Nanobody designs against a phage helix-turn-helix protein

The starting design is a 125-residue nanobody that sits on a helix-turn-helix DNA binding domain protein from an unclassified Caudoviricetes phage. Structures and outcomes here are all computed, and none has experimental backing. Numbering is sequential along each chain, with no antibody scheme.

Target: MSTSHMDMSGQILAALRRKAEAMTVGEVVDAVHRASGIRWHRSSVERALRRMVAGGMVDAVRQEAGSPRFEVTQ

Starting design: QVQLVESGGGLVQAGGSLRLACIASGRTSSIYDMAWFRQAPGKEREFVAAIRWSDGSTYYGESVKGRFTISRDNAKNTVYLQMNRLKPEDTAVYFCAATVIPPSEYDDLEQWEFWGQGTQVTVSS

The binder's CDR3 lies against the target helix carrying E46, R50, V53 and A54 and reaches strand residue F70. CDR1 runs past the target's D59, A60 and R62, and CDR2 also touches R62. Every swap is made in the binder, on the best design so far, called the parent.

After I101T, the interface is predicted to be far less stable, and no reliable pose emerges. The isoleucine rests against the target's E46, R50 and F70. Threonine is smaller and more polar, and probably leaves this site underfilled.

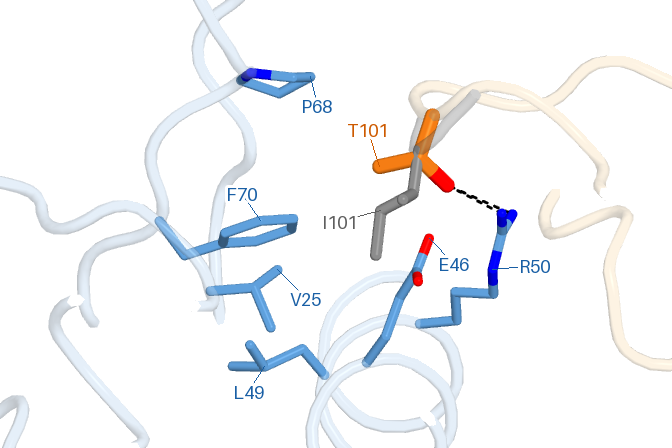
I101T beside target V25, E46, L49, R50, P68 and F70, with the old side chain gray, the new one orange and target residues blue. Only one of the repeated predictions is pictured each time, with dashes for its possible hydrogen bonds; the discussion ignores those that don't recur across predictions.

Introduce Q111Y and predicted binding declines. Tyrosine, like glutamine, lies against the target's R50 and hydrogen-bonds to it through the backbone, so the ring adds no new partner. Elsewhere, binder R27 stops packing against target D59.

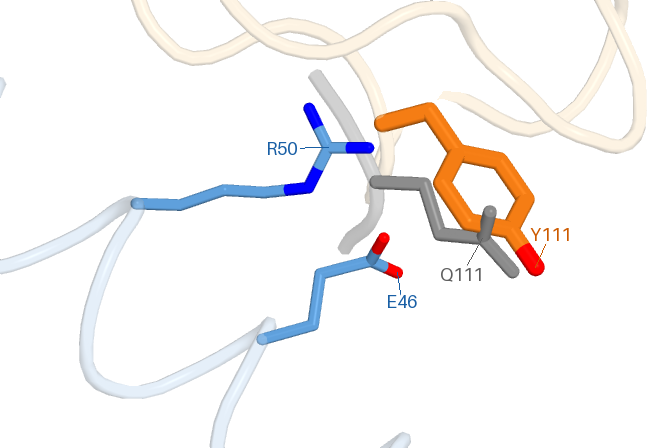
Q111Y with target E46 and R50.

With I101L, the model gives tighter binding, and this design becomes the parent. Leucine keeps isoleucine's contacts and adds the target's V25 and P68. Binder V100 also gains target F70, although R27 loses its packing with target D59 and Y32 with target R62. Leucine branches farther from the backbone, which may suit this largely nonpolar pocket.

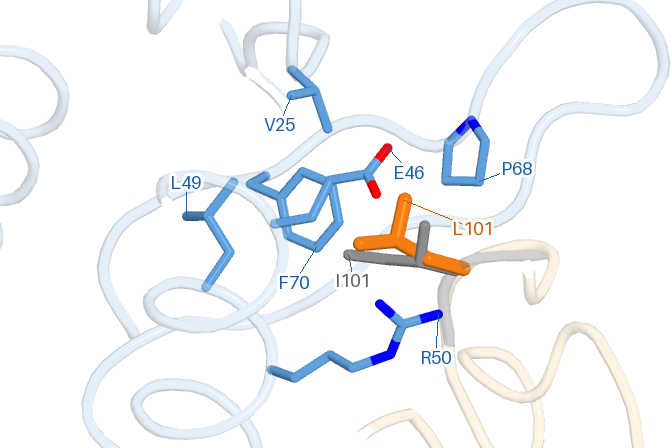
I101L with target V25, E46, L49, R50, P68 and F70.

T99I renders the binder much less sticky in the prediction. Threonine's hydrogen bond to target R50 gives way to simple packing, and binder V100 loses target F70. New CDR1 contacts with target D59, A60 and R62 do not compensate. A small polar side chain seems to suit this spot beside the arginine.

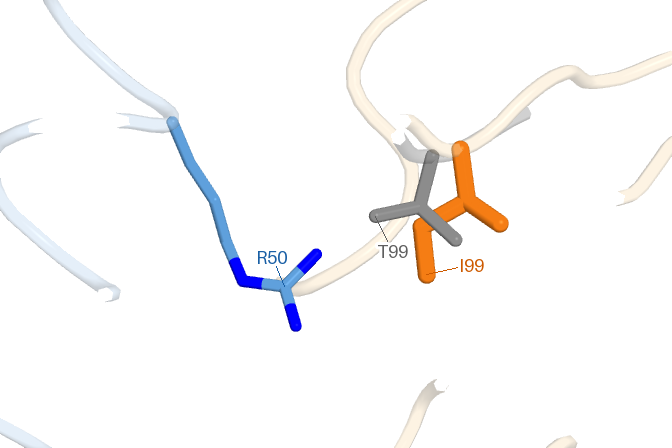
T99I with target R50.

E113W pushes predicted binding sharply downward, leaving no dependable pose. The glutamate forms a salt bridge with target R50 and lies against R50 and A54. Tryptophan removes the charge and may be too bulky to sit against the helix.

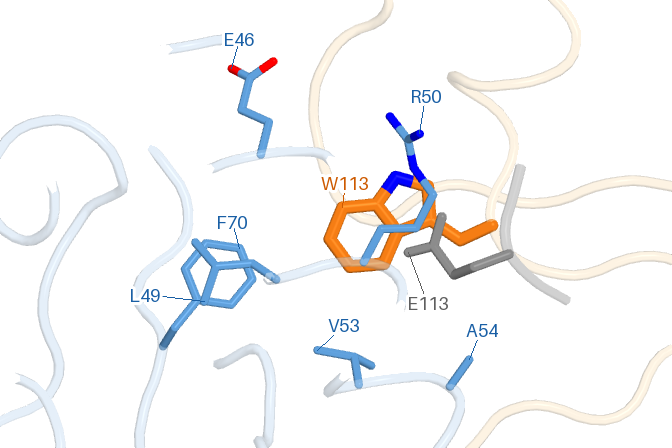
E113W with target E46, L49, R50, V53, A54 and F70.

With S30D and E110R together, expected affinity falls steeply and the model cannot place the binder with confidence. S30 sits against target A60, where a charge may be unwelcome. E110 pairs with target R47, which an arginine would repel. Either swap could be responsible.

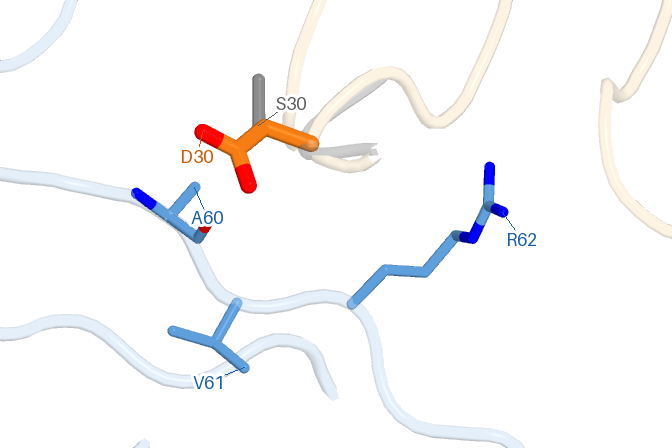
S30D with target A60, V61 and R62.

The modelled interface after S29D is about as stable as before, and the parent stays. Serine hydrogen-bonds to target R62 through its backbone, while aspartate only grazes that residue. Placing an acid near the arginine yields no salt bridge.

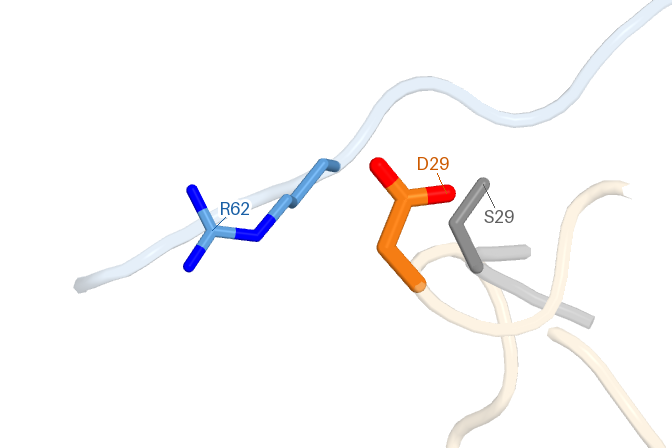
S29D with target R62.

Introduce S29K with S54T and predicted binding improves, so both are carried forward. K29 keeps the bond to target R62 and adds a backbone-to-backbone one. T54 rests against R62, where serine had no steady contact. Binder W53 also packs against R62, and S30 bonds to the backbone of target A60. The pair may seat CDR1 and CDR2 more snugly, but neither swap can be credited alone.

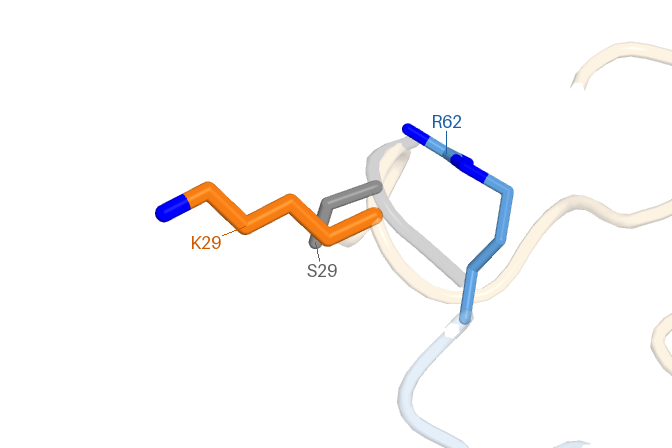
S29K with target R62.

If we introduce T28Q, we see looser binding in the model. T28 bonds to target R62 through its backbone, whereas glutamine hardly reaches it. Binder P102 gains target P68, but K29 and S30 lose their bonds to the target backbone. Threonine may help hold CDR1 in shape.

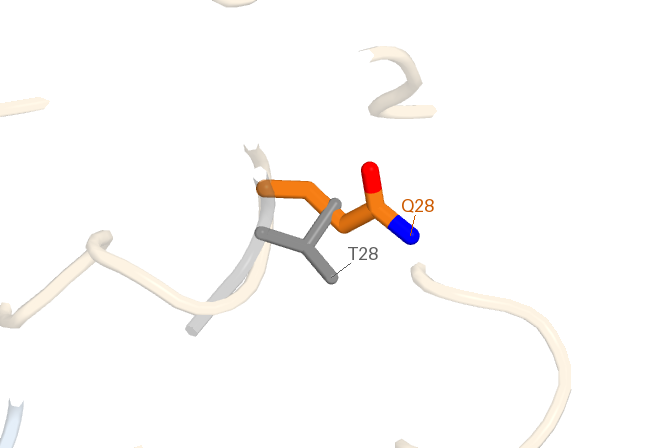
T28Q, with no target residue close enough to be drawn.

L101R is predicted to make the binder far less sticky, with no trustworthy pose. Leucine fills the pocket formed by target V25, E46, R50, P68 and F70. Arginine would put a positive charge among nonpolar groups and beside R50, a cost that nearby E46 apparently cannot offset.

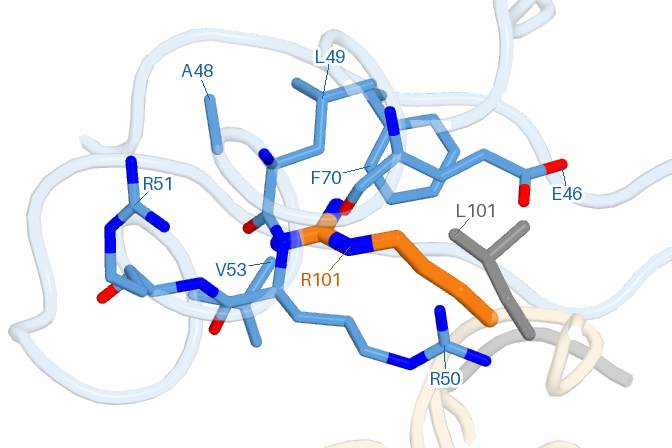
L101R laid onto the parent's pose, with target E46, A48, L49, R50, R51, V53 and F70.

F114Y moves computed binding downward. Phenylalanine covers target V53 and A54, while tyrosine keeps only V53, and binder S30 loses its bond to target A60. The added hydroxyl may shift the ring off this nonpolar patch.

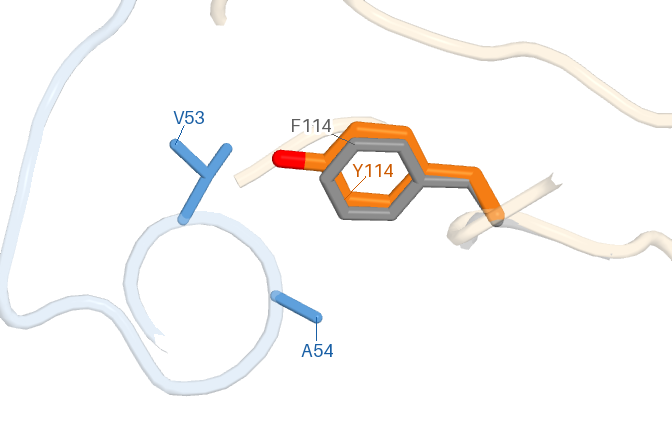
F114Y with target V53 and A54.

The I31E variant's predicted affinity drops sharply, and its pose is uncertain. I31 bonds to target R62 through its backbone, which glutamate could also do, so that contact does not explain the result. The nonpolar side chain may support the loop.

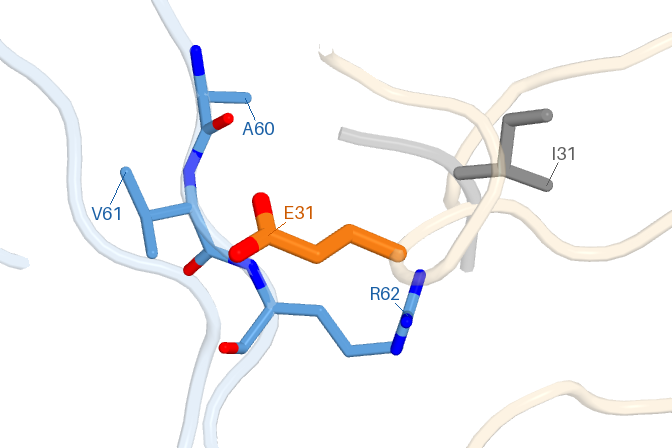
I31E laid onto the parent's pose, with target A60, V61 and R62.

After E113I, the modelled interface is more stable, and this design becomes the parent. Isoleucine gives up the salt bridge with target R50 but packs along R50, V53 and A54. Binder T99 and L101 lose their hydrogen bonds to R50, and K29 keeps only its backbone-to-backbone bond with target R62. Covering the nonpolar helix face seems worth more than those polar contacts, which points to size as tryptophan's earlier problem.

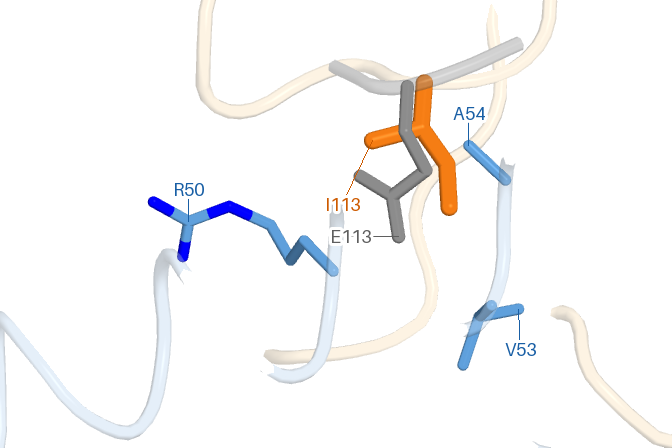
E113I with target R50, V53 and A54.

Introduce V100Y and the prediction is a large decline in binding, without a credible pose. Valine nestles among target V53, A60 and F70, a space probably too tight for a tyrosine ring.

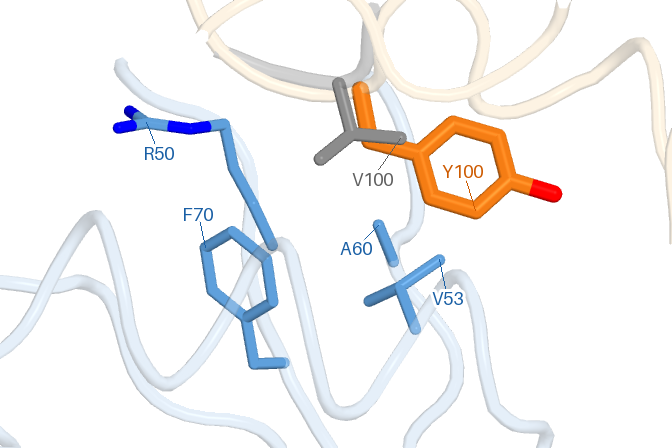
V100Y laid onto the parent's pose, with target R50, V53, A60 and F70.

With I113W, we see far looser predicted binding and again no reliable pose. Isoleucine's fit along target R50, V53 and A54 is lost. This time no salt bridge is at stake, which strengthens the inference that tryptophan is too large here.

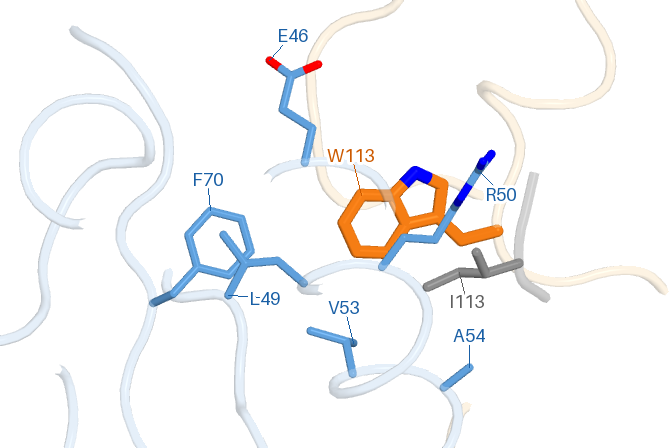
I113W with target E46, L49, R50, V53, A54 and F70.

L101I leaves the binder less sticky in the model. Isoleucine keeps target E46 and F70 and picks up R50, but lets go of V25 and P68. Binder S30 loses its bond to target A60, and polar gains from Q1, K29 and E110 to target A54, R62 and R47, respectively, do not make up the difference. The comparison again suggests that leucine's shape fits the pocket better.

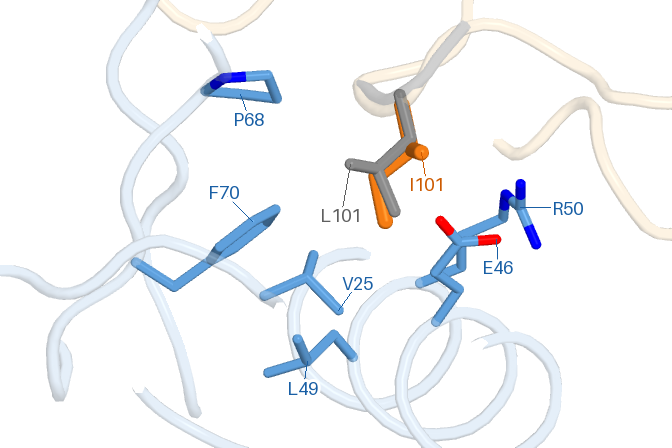
L101I with target V25, E46, L49, R50, P68 and F70.

The best design overall carries S29K, S54T, I101L and E113I. Its interface is modelled with confidence, and its predicted binding is far better than the starting design's.

Final design: QVQLVESGGGLVQAGGSLRLACIASGRTKSIYDMAWFRQAPGKEREFVAAIRWTDGSTYYGESVKGRFTISRDNAKNTVYLQMNRLKPEDTAVYFCAATVLPPSEYDDLEQWIFWGQGTQVTVSS

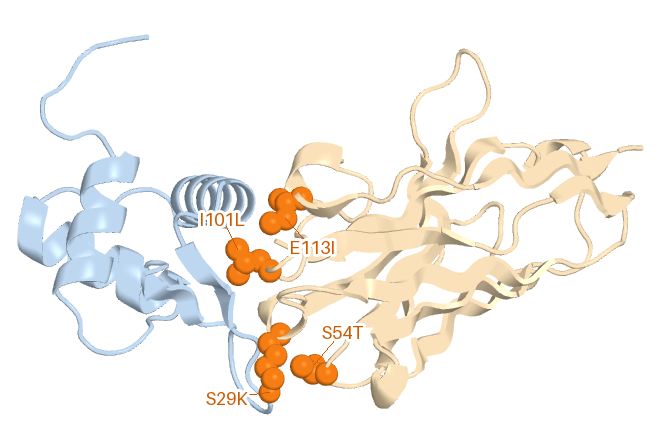
The final complex, with the target pale blue, the binder pale orange and the side chains that differ from the start as orange spheres.

Against this target, the predictions favor closely fitting aliphatic side chains in CDR3. These are valine at binder position 100 against target V53, A60 and F70, leucine at 101 reaching V25 and P68, and isoleucine at 113 along R50, V53 and A54. Around them, the predictions prefer the binder's original T99, Q111 and F114 to the larger replacements tried.

On the other side of the interface, they favor a CDR1 that hydrogen-bonds to target A60 and R62 largely through backbone atoms. That means keeping T28 and I31, with K29 and CDR2's T54 taken as a pair. The swaps to avoid are large aromatics at 100 or 113, threonine or arginine at 101, isoleucine at 99, glutamate at 31, and S30D combined with E110R. Although the target presents several arginines, neither acid added alone improves predicted binding, and the salt bridge to R50 is worth trading for a good nonpolar fit.